The target is a beta-hydroxyacyl-ACP dehydratase from Bacillaceae.

Target sequence: MNYMDLLPHQLPFRLVEKVDTYQPSKLLRTKLNTQKLYWLDNKEEVPYSIMLEGVAQTAVIFIQLETKPLQKNEFPVLGSVKSDYIQKAPLYGGMLSFEVKPLRIHDKQAILEGKVTSNNKIIMGCILTVGVQK

Starting nanobody, numbered sequentially along the chain: QVQLQESGGGLVQPGGSLRLSCTASESLDDLLFIGWYRQISGKERELVARIVIGIDTIDYSDSVKGRFTITRDNTKNTVYLQMNSLKRGDTAVYYCNALSSSMSRLESIWGQGTQVTVSS

Modelled complex:
Amino acid sequence: MNYMDLLPHQLPFRLVEKVDTYQPSKLLRTKLNTQKLYWLDNKEEVPYSIMLEGVAQTAVIFIQLETKPLQKNEFPVLGSVKSDYIQKAPLYGGMLSFEVKPLRIHDKQAILEGKVTSNNKIIMGCILTVGVQK
Amino acid sequence: QVQLQESGGGLVQPGGSLRLSCTASESLDDLLFIGWYRQISGKERELVARIVIGIDTIDYSDSVKGRFTITRDNTKNTVYLQMNSLKRGDTAVYYCNALSSSMSRLESIWGQGTQVTVSS
Repeated sequence: MNYMDLLPHQLPFRLVEKVDTYQPSKLLRTKLNTQKLYWLDNKEEVPYSIMLEGVAQTAVIFIQLETKPLQKNEFPVLGSVKSDYIQKAPLYGGMLSFEVKPLRIHDKQAILEGKVTSNNKIIMGCILTVGVQK
Repeated sequence: QVQLQESGGGLVQPGGSLRLSCTASESLDDLLFIGWYRQISGKERELVARIVIGIDTIDYSDSVKGRFTITRDNTKNTVYLQMNSLKRGDTAVYYCNALSSSMSRLESIWGQGTQVTVSS
């Protein structure tokens, strides 16, 4: 079994390298140098599942910043996702930006608008629901 | 896994000052955020002050703005909370909290807490 069979829903790995922008109640944007993904060297483009996971991780960070850090025995969960994959993102020589904006936040549950960009090009847009499970 | 060690709590009179320290087991530049929360007896933990690493913005709760200052020393992997003009309502257990960019999970880490008591 190769590592592609485990991505991204099976591997607990980080796709957020740095926070790029944080505007409370408005947006969080994070970034990832695609050099961190070169272990996918049999690919020429960033897989869709990696981009979705990057948005999901950014969403989890955003909720913790906007509400409270996760408590002991709390797990972030991705509820629903509706995405529009617009174009390919090259794996080599790039920088991915993951951005979330709140549509609704109540307690530790949120509906967020997500976006992935690469080299100033919009790669994917989505609406995602994130919550906390005990 | 990153660990946080807090110190500097104690008993102080109203109007007094204290400085809390939180030392991380890894470089502060490897964190996504680090800051202080407090738990007033009978209440949930609340934000006091937080640094978002990389962009270096600082968030203060309204109740401490102008009185508390968060700073950092990267050479010692330490953040400080300078607490001035302390009030009885500042009595709480103060916790350091951070999220590491190096961890595989997006769980934040807490220190053990340090008691601050403002009483005459």

All structures and binding effects described here are computed predictions, and none has been measured.

The first variant, F33R in the binder's CDR1, scores far below the starting design, our initial template. F33 packs against L65 on a target helix, whereas the arginine variant cannot be placed on the target with confidence. A long, charged side chain is probably a poor partner for that leucine.

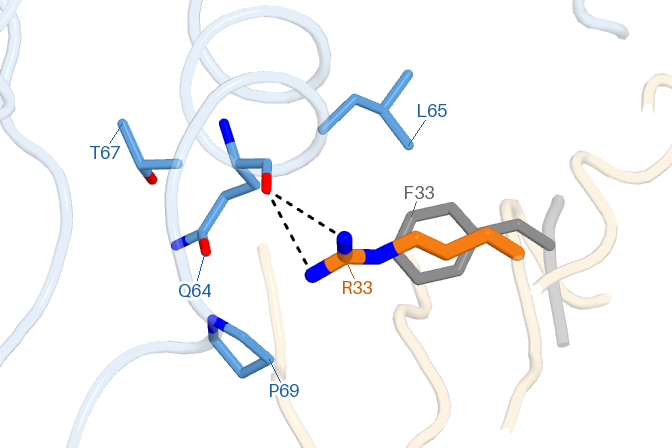
F33R near target Q64, L65 and P69, with the old side chain gray, the new one orange and target residues blue. Here and below, any dashes link polar atoms that lie close in one sampled model; the text follows the consensus of the predictions, so the two can differ.

I55L, in CDR2, is predicted to be severely damaging. The isoleucine lies along a target strand, covering V19, D20, T21 and Y22, and with leucine no reliable binding mode emerges. The two are equally large and similarly hydrophobic, so the position seems to depend on shape, perhaps on branching close to the backbone.

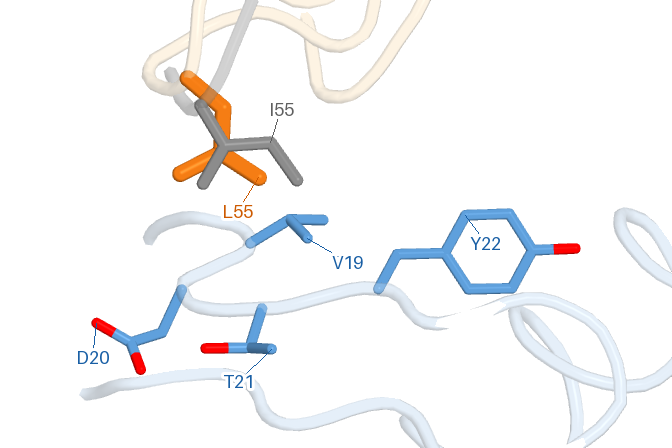
I55L beside target V19, D20, T21 and Y22.

Together, R50G in CDR2 and N97I and S101G in CDR3 are computed to be strongly unfavorable. In the template, R50 packs on target L65 and hydrogen-bonds to its backbone, N97 rests on target P69, and the backbone of S101 bonds to target R14. The variant's position is uncertain. Stripping away the arginine is a plausible cause, but three contact points are disturbed at once.

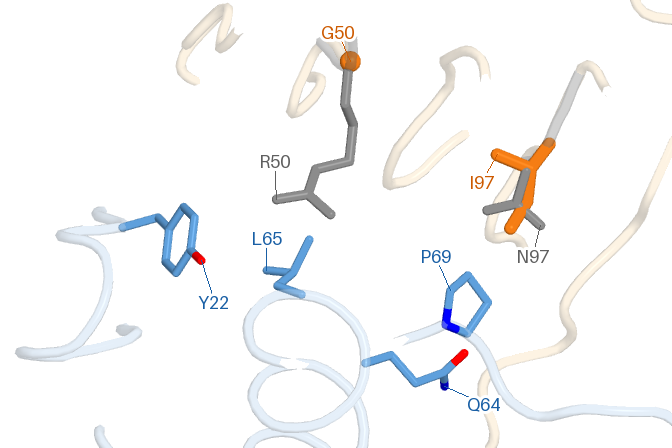
R50G and N97I, laid onto the template's pose, with target Y22, Q64, L65 and P69.

The CDR3 pair S101D and L106F underperforms badly in silico. L106 ordinarily sits against target Q57, V60 and I61, with its backbone bonded to Q64. Aspartate at 101 might seem a natural partner for target R14, and phenylalanine keeps 106 hydrophobic, yet no trustworthy complex results. Either change could be responsible.

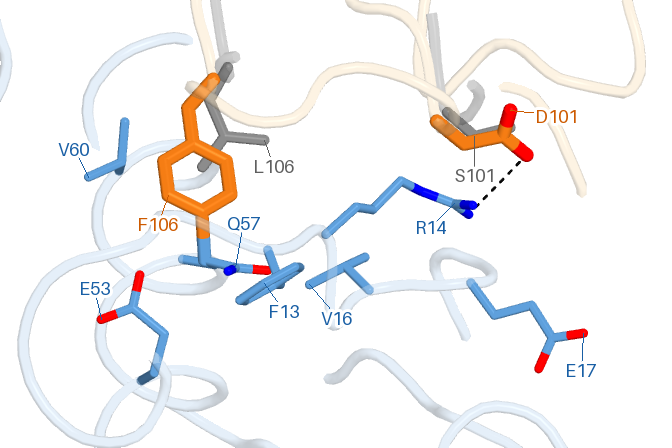
S101D and L106F among target R14, V16, Q57 and V60.

I53M, in CDR2, is predicted to be tolerated, making essentially no difference. Both side chains only graze target V19, so there is little to gain or lose. The template is unchanged.

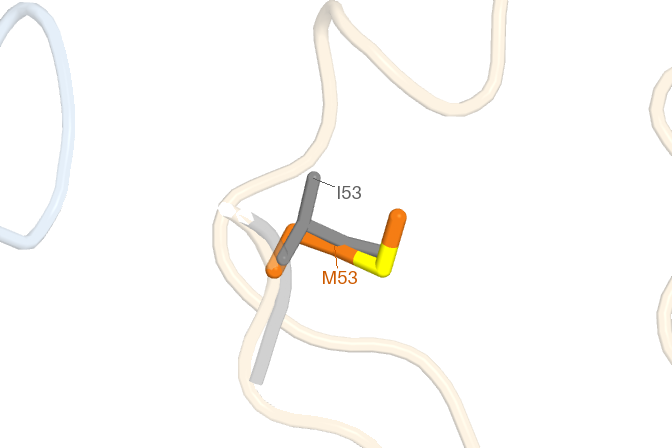
I53M, with no target residue close enough to be drawn.

With R50K and the CDR3 change S100G, the design is inferior by the score. S100 has no lasting contact, while R50 holds target L65, and the variant has no well-defined pose. Lysine keeps the charge but lacks arginine's flat, hydrogen-bonding guanidinium group, which may matter here. The glycine could also loosen the loop.

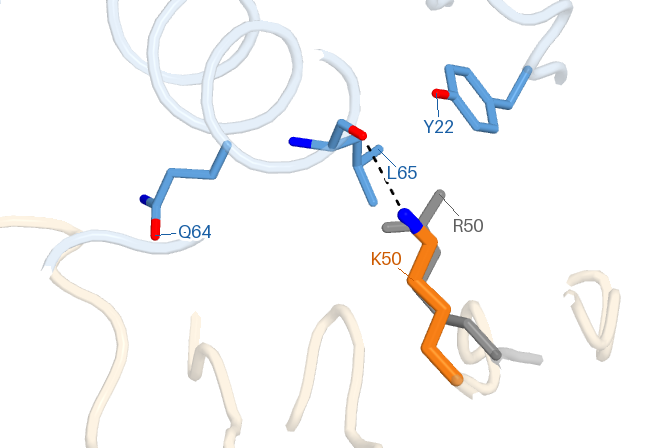
R50K near target Y22, Q64 and L65.

L32I, in CDR1, is computed to be favorable and becomes the template. Leucine packs on target V16, whereas isoleucine brushes V16, V19 and I61. It may suit this hydrophobic patch better, though such light contacts do not really explain the gain.

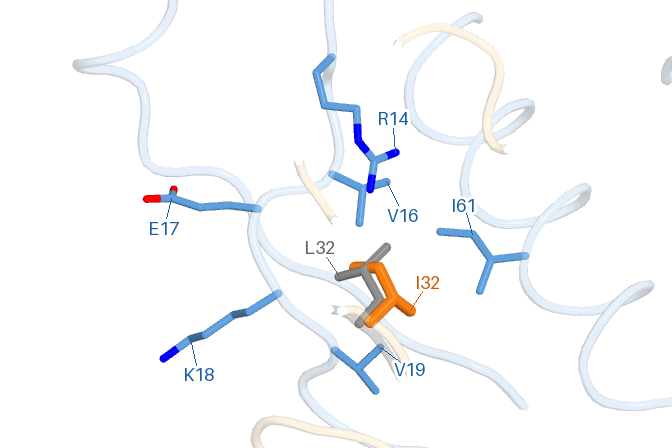
L32I near target V16, V19 and I61.

Adding G54D in CDR2 and M103D in CDR3 gives a variant that outperforms the template in silico, and both changes are kept. G54 has no steady contact, but D54 packs against target K18 and V19 and hydrogen-bonds to the V19 backbone. An acid makes sense beside a lysine and an available backbone NH. Position 103 merely gives up a faint contact with target R14.

Elsewhere, binder E44 packs on target K68, binder S108 trades its bond to L70 for bonds to Q64, and binder V52 comes off V19. D54 looks the likelier contributor, although it is not tested alone.

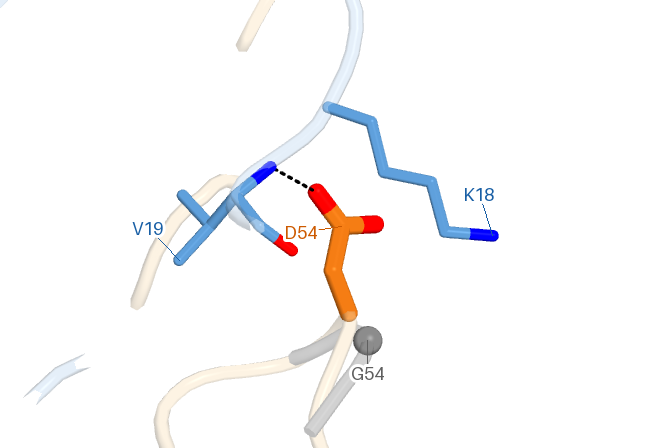
G54D beside target K18 and V19.

T57H in CDR2, combined with L106Y in CDR3, is predicted to be advantageous, and the pair is carried forward. Where threonine makes no stable contact, H57 reaches target Y22 and P24, both good surfaces for a ring. Y106 preserves the leucine's packing on target Q57 and I61 and its backbone bond to Q64. It adds packing on V16 and hydrogen bonds to Q57 and the V16 backbone, as suits a hydrophobic ring with a polar tip.

Binder V52 returns to V19, while E44 loses its packing on K68, S101 its bond to R14, and S108 one bond to Q64. The credit cannot be divided between the two changes.

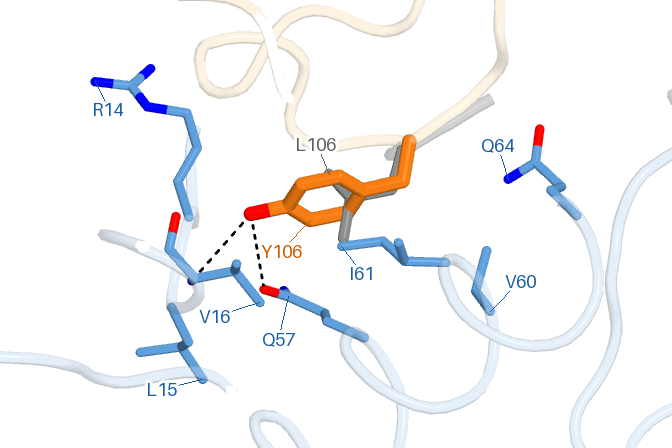
L106Y among target V16, Q57, I61 and Q64.

Y106I scores below this template. Isoleucine packs on target Q57, V60 and I61 and keeps the backbone bond to Q64, but loses the V16 contacts and the hydrogen bond to Q57. Binder I55 also slips off target T21. This single change suggests that tyrosine's reach and hydroxyl offer something a compact aliphatic side chain cannot.

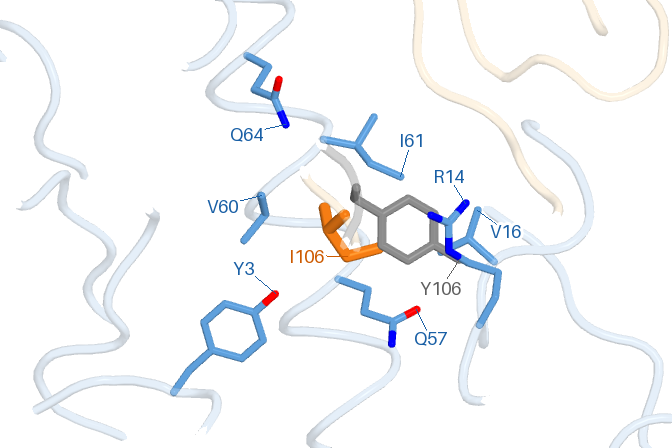
Y106I with target V16, Q57, V60, I61 and Q64.

The combination of F33Y, H57M and, in CDR3, S108Q is far inferior by the score. Y33 retains target L65 but loses the phenylalanine's contact with Q64. M57 covers Y22 and P24 as histidine does, and Q108 replaces a backbone bond to Q64 with a side-chain bond while packing on P69. Binder I32, L99 and S101 gain contacts, as V52 and I55 lose some. These modest exchanges do not account for so large a drop.

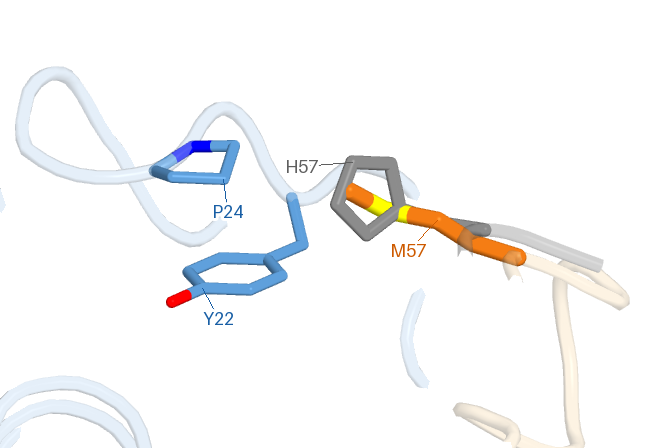
H57M against target Y22 and P24.

F33N, D54E and Y106D together are computed to be highly unfavorable, and the complex can no longer be modelled with confidence. The template has F33 on target Q64 and L65, D54 bonded to the V19 backbone and now salt-bridged to K18, and Y106 spanning V16, Q57 and I61. Glutamate may be too long for the bond to V19, and aspartate at 106 puts a charge on a largely hydrophobic surface. Neither explanation is isolated.

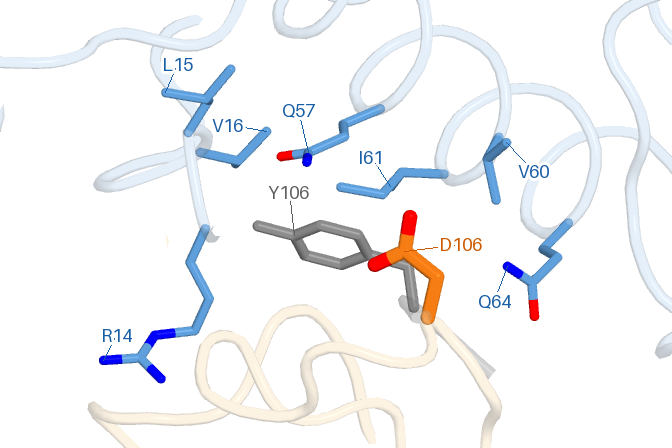
Y106D, superimposed on the template's pose, near target V16, Q57, I61 and Q64.

D30S, in CDR1, scores level with the template and is not adopted. Neither residue engages the target steadily, and the return of binder S101's backbone bond to target R14 brings no evident benefit.

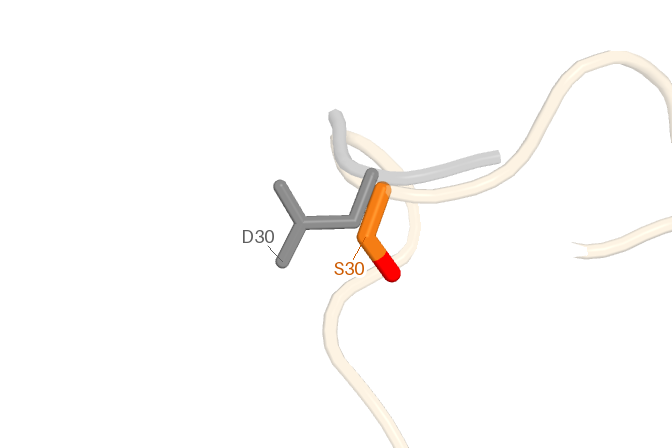
D30S, with no target residue near enough to show.

D59V, in CDR2, underperforms in silico. The aspartate only skims target Y22 and P24, valine makes no steady contact, and binder I55 loses target T21. D59 may help position the loop, since its own contacts seem too slight to explain the decline.

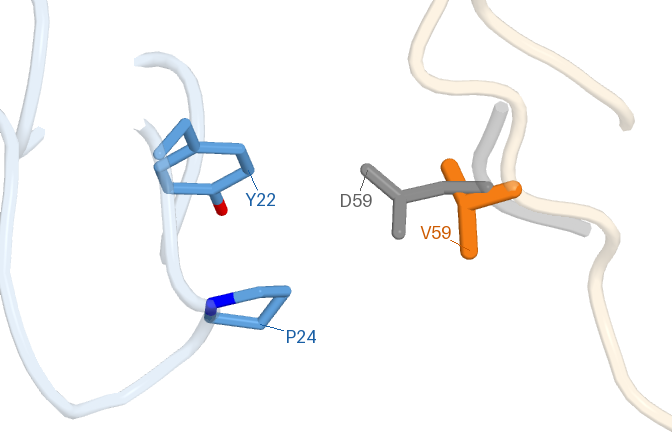
D59V near target Y22 and P24.

A variant carrying D30S, F33S and the CDR3 change E107G is superior by the score and becomes the template. S30 now brushes target R14, S33 keeps only a trace of phenylalanine's contact with L65, and G107 drops glutamate's glancing contacts with Q64 and F75. Binder L99 moves from target I61 onto Q64 and L65, and the backbone of binder R45 bonds to K68. Y106 gives up its V16 packing and its hydrogen bond to Q57.

The smaller side chains may let CDR3 resettle, with L99 taking over the surface F33 covered. Since D30S alone is neutral, the other two changes are the likelier source of the gain. Evidently position 33 need not be aromatic in this setting.

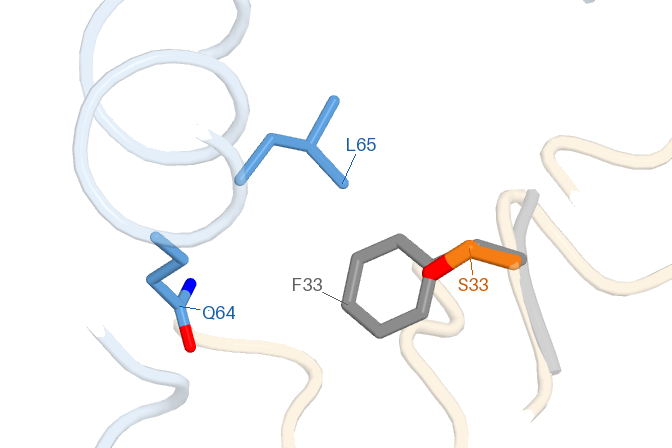
F33S beside target Q64 and L65.

S102R with R105H, both in CDR3, is predicted to be tolerated, with no real gain, and the template stands. R102 brings a positive charge close to target R14, which serine barely reaches, and binder S101 loses its hydrogen bond to that arginine. H105 abandons faint contacts with target Y3, L7 and E53. This edge of the interface appears forgiving, though the two effects could offset each other.

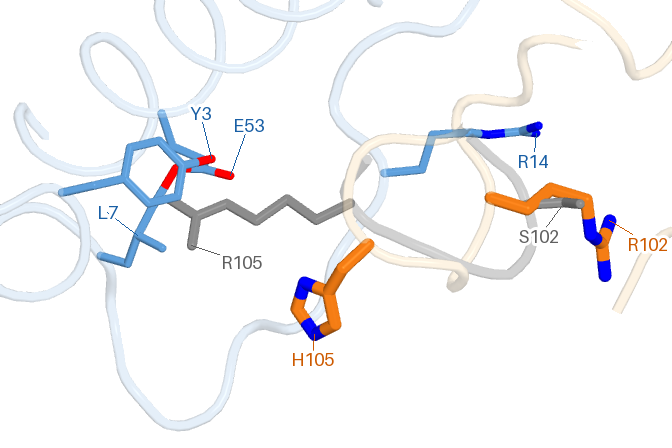
S102R and R105H near target Y3, L7, R14 and E53.

The best design overall carries D30S, L32I, F33S, G54D, T57H, M103D, L106Y and E107G. It scores far above the starting nanobody, and its interface is predicted with confidence.

Final sequence: QVQLQESGGGLVQPGGSLRLSCTASESLDSLISIGWYRQISGKERELVARIVIDIDHIDYSDSVKGRFTITRDNTKNTVYLQMNSLKRGDTAVYYCNALSSSDSRYGSIWGQGTQVTVSS

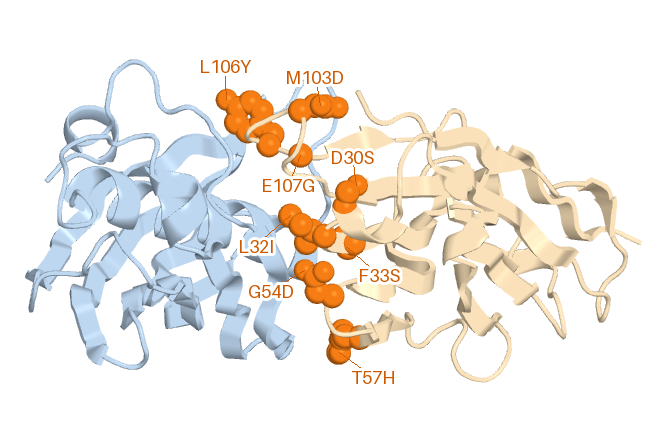
The final complex, with the target pale blue, the binder pale orange and the changed side chains as orange spheres.

The predictions favor a binder that covers the target's K18–Y22 strand, the helix bearing I61, Q64 and L65, and the K68–L70 loop. Along the strand and out to P24, they favor valine at binder position 52, a short acid at 54, isoleucine at 55 and histidine at 57, with D59 retained nearby. On the helix, they favor hydrophobic I32 and L99, with R50 bonding to the L65 backbone; serine at 33 and glycine at 107 fit this arrangement. Tyrosine is preferred at 106, where it ends up packing on target L70, F75 and P76 while its backbone holds Q64.

Largely through its framework, the binder grips the target loop: Y37, N97 and W110 surround P69, E44 and R45 engage K68, and S108 and W110 bond to the L70 backbone. Binder S101 contacts target R14, while positions 30, 53, 102 and 105 look permissive.

The clearest changes to avoid, each predicted to be damaging on its own, are arginine at 33, leucine at 55, valine at 59 and isoleucine in place of Y106. Replacing R50 or putting an acid at 101 or 106 also looks risky, although that evidence comes only from combined changes.